# Fitting a nanobody around a phenylalanine on a DUF5082 protein

A helical phenylalanine was the landmark of the site studied here, on a DUF5082 domain-containing protein from Hyphomicrobiales. A short loop followed it, and the helices on either side offered a mixture of hydrophobic, polar and charged side chains. The binder was a nanobody.

Target sequence: MLMGLFRQRSAERDRDNDMARAERIVKLLGEIRAELEQEKNGLRQRYDRTVENASTLTFAIDGEGESDWSNRKLKDLESGMVYCEKRTKSIARFDAEIAELQGMAEKLLARRKS

Starting nanobody: QVQLVESGGGLVQAGGSLRLSCAASGITSSDSARGWYRQAPGKERELVAGILIRIGATYYADSVKGRFTISRDNAKNTVYLQMNSLKPEDTAVYYCAARGYGGSNRLYWGQGTQVTVSS

Folding the sequences together gives this model.
């Protein structure tokens, strides 16, 4: 009688501990995905500003006699655009991998709750 | 010698569409930036859309975003401006312009094509 109650308390604690571990995994993956989304939004804003700056410099009507400085600035701006595009694609690939892990972790949690 | 020849202008009713073309010679598509400017009577010439050919980035003035699309055909050395949902305030002479990266920094101009949008 007392032995059965002790075993029930121990098994329940072990189940609660494992459920809490599964919940931490699900939460962490969600936090990472939110961070990736914020970084992607920042890259979009940087890309848009960089395109505007490059366009202003490229299409200035009274910019005859453009210097080597202007051409180097344009190359720097174009490199920034390429970086933003490359990083955005990298984020999208990584987020897809994290989403797959999140689905697996959610199944793990669901099994613990049943 | 750099030549830019615009075509596709005309009269259209508000809400209609036009496609402008700009064929270039004497400058390569891969080494230039291309743009469309417009000038309405009594106003200064303004940049409407641009394409930075090296990386393919596009720029649009706020007044035309979502309605106008710039594109290119490198094989024909031609850029296009697709103008949708036209408004009377889009009425202007539209100019094609080109600038090469490096070397000469001057902006080359076409002769312009009239676009008239009626109410």
């Amino acid at each position: 009688m007392l032995m059965g109650l002790f075993r029930q308390r121990s098994a329940e604690r072990d189940r609660d501990n494992d459920m809490a571990r599964a919940e931490r995994i699900v939460k962490l993956l969600g936090e990472i995905r939110a961070e990736l989304e914020q970084e992607k939004n920042g890259l979009r804003q940087r890309y848009d500003r960089t395109v505007e700056n490059a366009s202003t410099l490229t299409f200035a009507i009274d910019g005859e006699g453009e210097s080597d400085w202007s051409n180097r600035k344009l190359k720097d701006l174009e490199s920034g655009m390429v970086y933003c595009e490359k990083r955005t694609k990298s984020i999208a690939r990584f987020d897809a991998e994290i989403a797959e892990l999140q689905g697996m972790a959610e199944k793990l949690l669901a099994r613990r709750k049943s | 010698q750099v030549q830019l020849v615009e075509s596709g202008g005309g009269l259209v009713q508000a809400g209609g569409s036009l496609r402008l073309s700009c064929a270039a010679s004497g400058i390569t598509s891969s080494d230039s930036a291309r743009g469309w400017y417009r000038q309405a009577p009594g106003k200064e010439r303004e940049l409407v859309a641009g394409i930075l050919i090296r990386i393919g980035a596009t720029y649009y003035a706020d007044s035309v975003k979502g309605r106008f699309t710039i594109s290119r055909d490198n094989a024909k050395n031609t850029v296009y401006l697709q103008m949708n949902s036209l408004k009377p305030e889009d009425t202007a002479v539209y100019y094609c312009a080109a600038r090469g990266y490096g070397g000469s920094n001057r902006l080359y101009w076409g002769q312009g094509t009239q676009v008239t949008v009626s109410s």

Nothing was measured in a laboratory: every structure was predicted, and each effect was judged from the computed interface. Residues are numbered sequentially along each chain, with no antibody numbering scheme.

In the starting model, binder A33, Y37 and L47 surrounded that phenylalanine, target F59, while binder Y37, L107 and W109 met target I61. CDR2 lay across the helices, with its R54 forming a salt bridge to target E78. From CDR3, R99 hydrogen-bonded to the target backbone and paired with target E66.

Each mutant was built from, and compared with, the best design so far, called the reference. All edits were to the binder.

## G35R/N105Y

Binder G35 in CDR1 only grazed target F59, while N105 in CDR3 rested against target E66. Replacing them with arginine and tyrosine was predicted to impair binding, and the edits were dropped.

The mutant could not be placed reliably on the target, so its contacts were unknown. A long, charged arginine may have found no room beside the phenyl ring, although the tyrosine could also have been responsible.

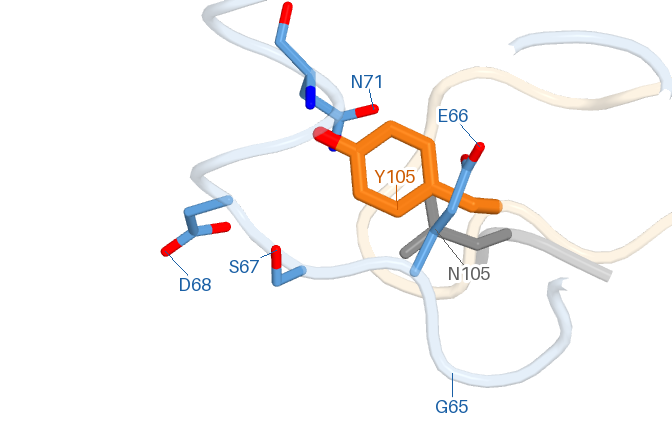
N105Y, with the mutant laid onto the reference pose, showing the old side chain in gray, the new one in orange and target G65, E66, S67, D68 and N71 in blue. Each close-up shows one of several predicted models, with close polar atoms joined by dashes; the text counts only contacts that most of the models share.

## T58S

The binder's own T58, in CDR2, made only glancing contact with target V51. Serine left predicted binding about the same, and the reference stood.

The new side chain brushed V51 just as lightly, and binder L52 picked up a contact with target A54. Threonine's extra methyl group apparently mattered little at this edge.

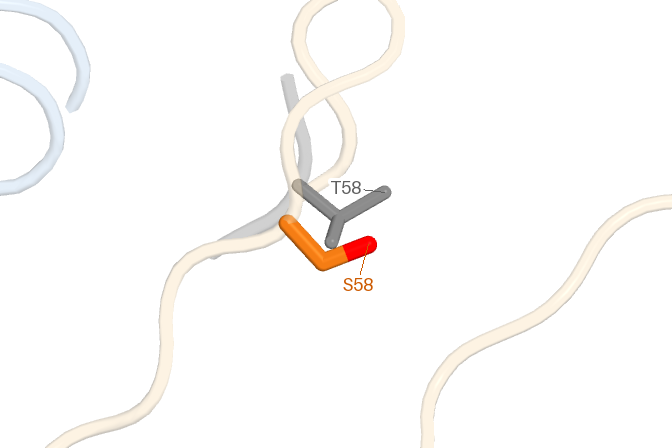
The binder edit T58S, with no target residue near enough to be drawn.

## R34I/L107V

Binder R34 in CDR1 skimmed target F59, and L107 in CDR3 lay against target I61. With isoleucine and valine in their places, the modelled interface was no better or worse, and neither edit was kept.

I34 still skimmed the ring, but the shorter V107 had no consistent partner. Elsewhere, binder D31 formed a salt bridge with target K75, binder L52 and Y101 reached target M81 and L74 respectively, and binder N105 let go of target E66. Gains and losses may have balanced.

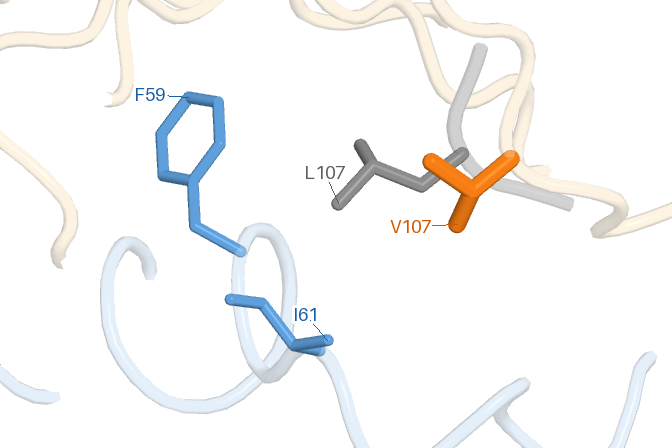
L107V beside target F59 and I61.

## R34Y/T58Y

Tyrosines replaced binder R34 and T58, which had lain at the fringes of target F59 and V51 respectively. Predicted binding hardly moved, so the reference remained.

Neither ring made more contact than its predecessor, though binder L107 now reached target F59. A larger side chain presumably adds little unless its position directs it toward the target.

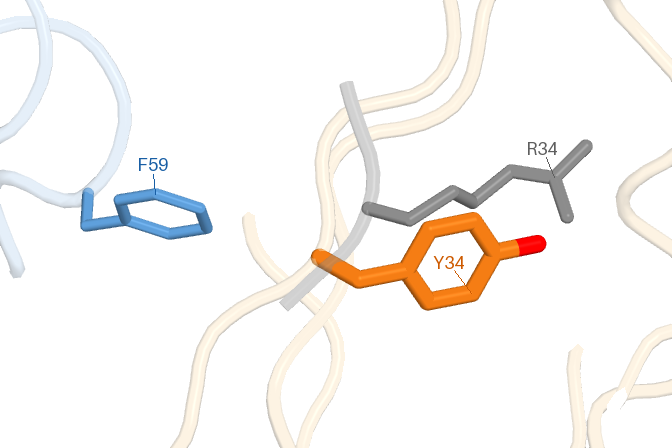
R34Y near target F59.

## G35R/Y101H

Arginine again replaced binder G35, at the margin of target F59. This time it came with histidine in place of CDR3's Y101, which had lightly touched target E78. The modelled interface deteriorated, and the mutant was set aside.

Once more, no dependable pose emerged. G35R was common to both such mutants, making crowding near target F59 the simplest explanation, although that edit was never tested alone.

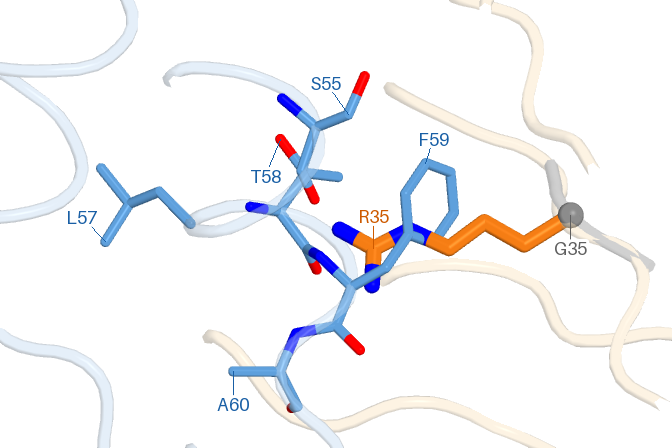
G35R, with the mutant laid onto the reference pose, beside target S55, L57, T58, F59 and A60.

## A33S/L52M

Binder A33 in CDR1 sat against target F59, and L52 in CDR2 against target T58. Changing them to serine and methionine had no clear effect on predicted binding, and the pair was not adopted.

S33 kept the contact with the ring, while the flexible M52 spread over target S55, T58 and F59. However, binder R54 lost its salt bridge to target E78, and binder R99 stopped packing against target T58. Broader contact at one position seemed to come at a cost elsewhere.

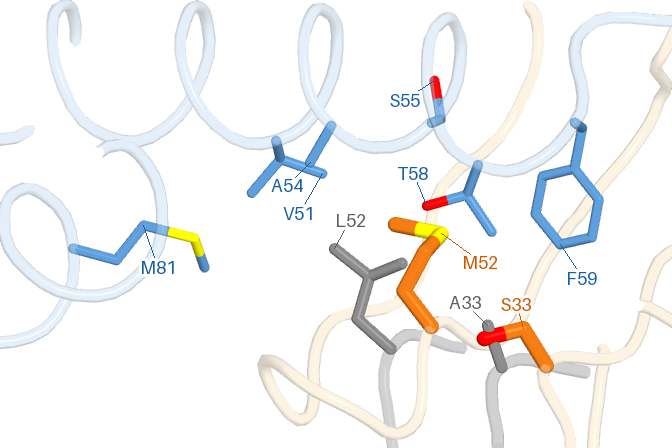
L52M and A33S with target V51, A54, S55, T58, F59 and M81.

## A33P

Proline next replaced binder A33, the neighbour of target F59. The modelled interface held level, leaving the reference in place.

P33 touched both target T58 and F59, and binder N105 and L107 gained contacts with target G65 and F59 respectively. The contacts did not explain why this extra packing brought no benefit.

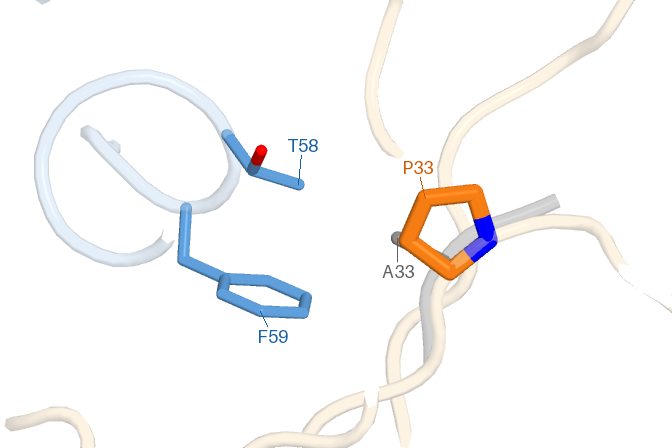
A33P beside target T58 and F59.

## N105H

Binder N105, which leaned on target E66, became histidine. Binding was predicted to be essentially unchanged, and asparagine was retained.

Histidine leaned on the same glutamate, suggesting that either polar side chain could serve beside this part of the target.

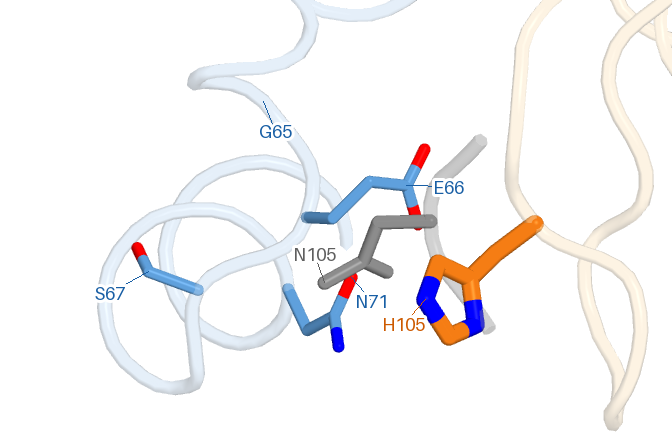
N105H with target G65, E66, S67 and N71.

## A33S

Serine now replaced binder A33, against target F59, with no accompanying edit. This was predicted to improve binding, and the mutant became the reference.

S33 still met the ring, while binder L52 gained target A54 and binder L107 gained target F59. No new hydrogen bond appeared, so the small hydroxyl may have helped by subtly reseating the binder. The result also suggested that L52M had earlier cancelled the serine's benefit.

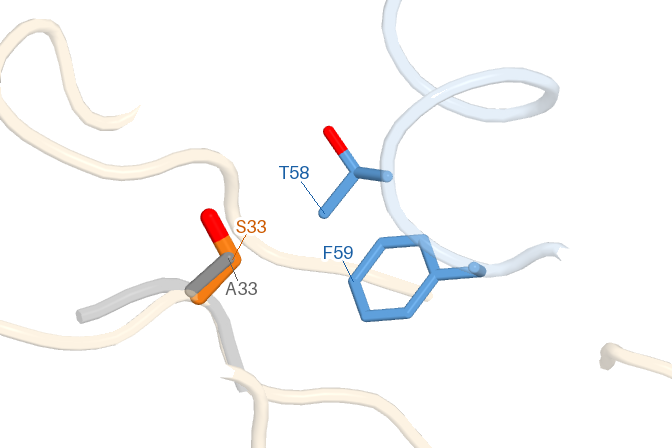
A33S beside target T58 and F59.

## S104K/L107G

In CDR3, S104 had no regular partner, whereas L107 touched target F59 and I61. Lysine and glycine at these positions made little difference to the modelled interface and were not carried forward.

Neither new residue engaged the target. Binder Y37 also lost target I61, while binder L52 gained target S55. With valine and now glycine tolerated at position 107, the leucine appeared dispensable.

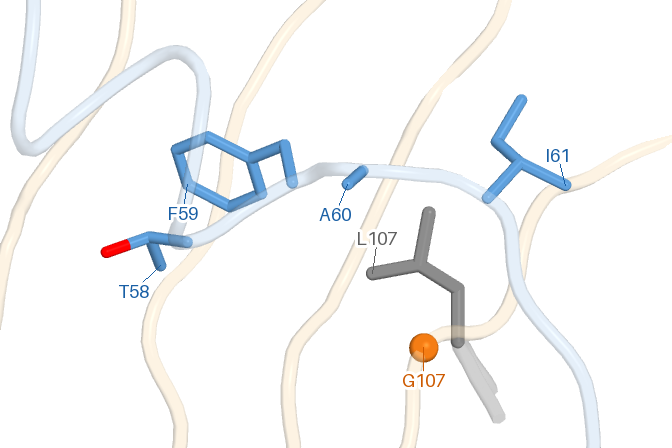
L107G with target T58, F59, A60 and I61.

## S29F

Binder S29 in CDR1, which had no lasting contact with the target, became phenylalanine. The edit was predicted to impair binding and was discarded.

F29 found no partner either, yet binder S33 came away from target F59, and the salt bridge from binder R54 to target E78 broke. The bulky ring may have reshaped CDR1 and disturbed the interface from a distance.

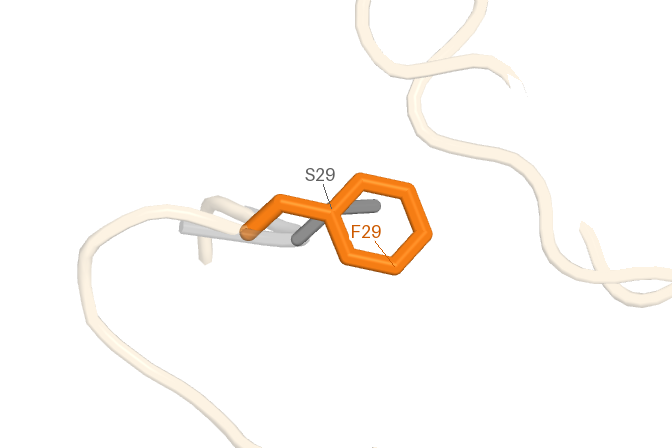
S29F, with no target residue close enough to appear.

## I55V/G100D

Binder I55 in CDR2 lay against target E78 and M81, and G100 in CDR3 just reached target E66. With valine and aspartate substituted, the modelled interface improved. Both edits joined A33S in the reference.

V55 kept only the E78 contact, and D100 had no steady partner. Binder S33 now hydrogen-bonded to target T58, and binder D31 paired with target K75, though it also approached the like-charged E78. Binder L52 lost target A54 and T58, and binder Y59 lost target V51. The new polar bonds may have outweighed the lost packing, but neither edit could be credited separately.

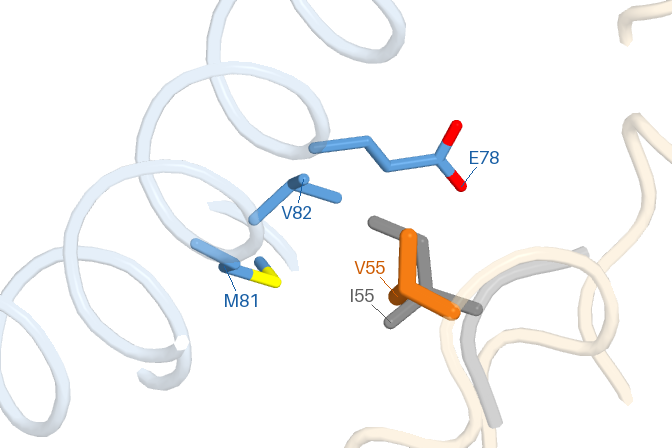
I55V beside target E78, M81 and V82.

## L52I/R106K

In this reference, binder L52 rested on target M81, while R106 in CDR3 made no persistent contact. Swapping them for isoleucine and lysine was predicted to impair binding, so the reference stayed.

I52 only brushed target A54, T58 and M81, and K106 scarcely reached target E66. The salt bridge between binder D31 and target K75 disappeared. Isoleucine branches closer to the backbone than leucine and may have fitted the helices less well, though a cost from the lysine could not be excluded.

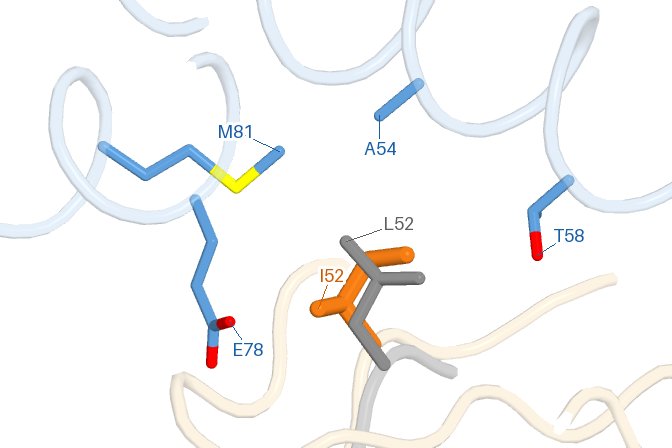
L52I with target A54, T58, E78 and M81.

## R34V/Y101L

Binder R34, still marginal to target F59, became valine, and Y101 became leucine. By now that tyrosine packed against target L74 and E78, hydrogen-bonded to E78 and made a backbone hydrogen bond with target N71. The modelled interface improved, and this mutant took over as the reference.

V34 remained marginal, and L101 had no stable contact. Binder D31 lost its salt bridge to target K75 but escaped the repulsion of target E78, and binder S33 lost its hydrogen bond to target T58. New packing linked binder R45, L47 and L52 to target I61, S55 and A54 respectively. A shift toward the framework face may have helped, but the contacts gave no clear explanation and the two edits were not separated.

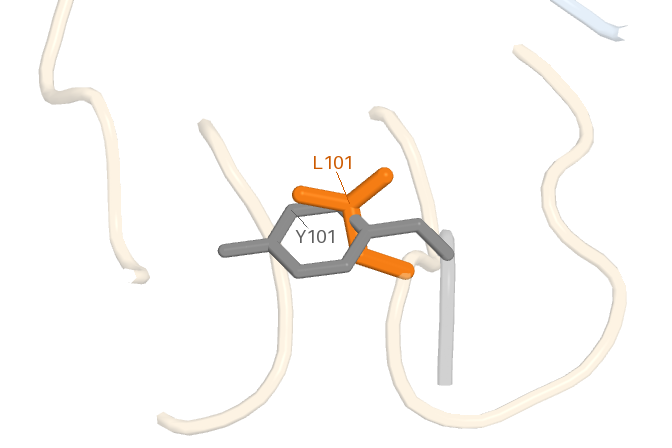
Y101L, with the old binder laid onto the new pose and no target residue near enough to be drawn.

## I53M/Y59W

In CDR2, I53 had no consistent target contact, while Y59 lay along target V51, E52 and S55. Methionine and tryptophan at these positions were predicted to improve binding, and both entered the reference.

M53 stayed out of contact. W59 covered the same patch and added a hydrogen bond to target E52, plausibly through its indole NH. Binder S33 packed against target T58 and regained its hydrogen bond there, binder L52 moved from target A54 and T58 to F59, and binder L47 left target S55. Tryptophan offered the more visible explanation, but methionine could have helped by shaping the loop.

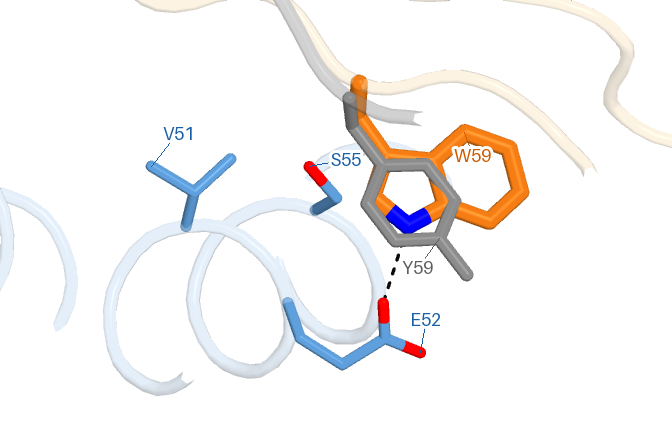
Y59W against target V51, E52 and S55.

## M53S/W59Y

Binder M53, without a target partner, became serine. Binder W59, which covered target V51, E52 and S55 and hydrogen-bonded to E52, returned to tyrosine. The modelled interface deteriorated sharply, and the reference was kept.

Tyrosine preserved the packing but not the hydrogen bond. Binder S33 lost both its bond and its packing with target T58, and binder R54 no longer lay against target E78. Since tyrosine had served in earlier references, the size of the decline hinted that CDR2 also needed a bulky hydrophobic residue at position 53, though the two effects were not isolated.

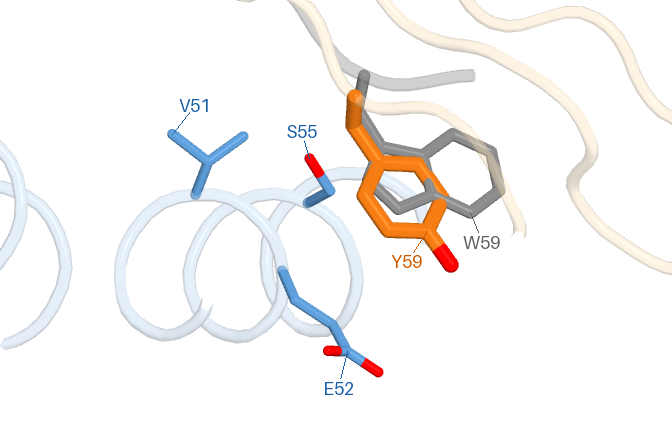
W59Y against target V51, E52 and S55.

## The design with A33S/R34V/I53M/I55V/Y59W/G100D/Y101L

The best design overall was the reference established by I53M/Y59W. Its interface was modelled with confidence, and it was predicted to bind far better than the starting nanobody.

Final nanobody: QVQLVESGGGLVQAGGSLRLSCAASGITSSDSSVGWYRQAPGKERELVAGILMRVGATWYADSVKGRFTISRDNAKNTVYLQMNSLKPEDTAVYYCAARDLGGSNRLYWGQGTQVTVSS

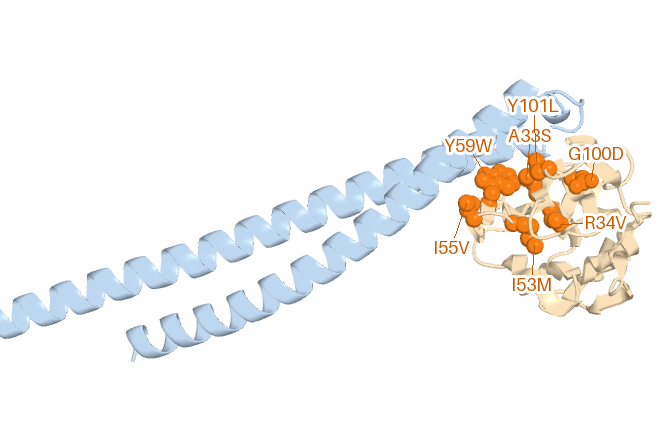
The whole final complex, with the target in pale blue, the binder in pale orange and the side chains that differ from the start as orange spheres.

## What the target wants from a binder

The predictions favored a hydrophobic cradle for target F59 and I61, built from binder Y37, L47, L52 and W109, with Y37 also bonding to the backbone of F59. The framework members were never edited, so their importance was inferred from contacts alone. At the rim, binder position 33 did best with a small hydroxyl side chain, which ultimately bonded to target T58. A33S was the only edit shown to help by itself.

Along the helices, the favored binder had tryptophan at 59 for packing and a hydrogen bond to target E52, leucine at 52 spanning target F59 and M81, and arginine at 54 with a compact valine at 55 against target E78. In CDR3, polar R99 and N105 bonded to the target backbone around the loop, while L101 finally rested on target L74 and R106 on target E66. Binder positions 34, 58 and 107 tolerated change.

The predictions argued against phenylalanine at binder position 29 and, less certainly because the edits came in pairs, against arginine at 35, isoleucine or methionine at 52, and serine at 53. They also favored checking the whole interface after each edit, because residues that never touched the target could still displace those that did.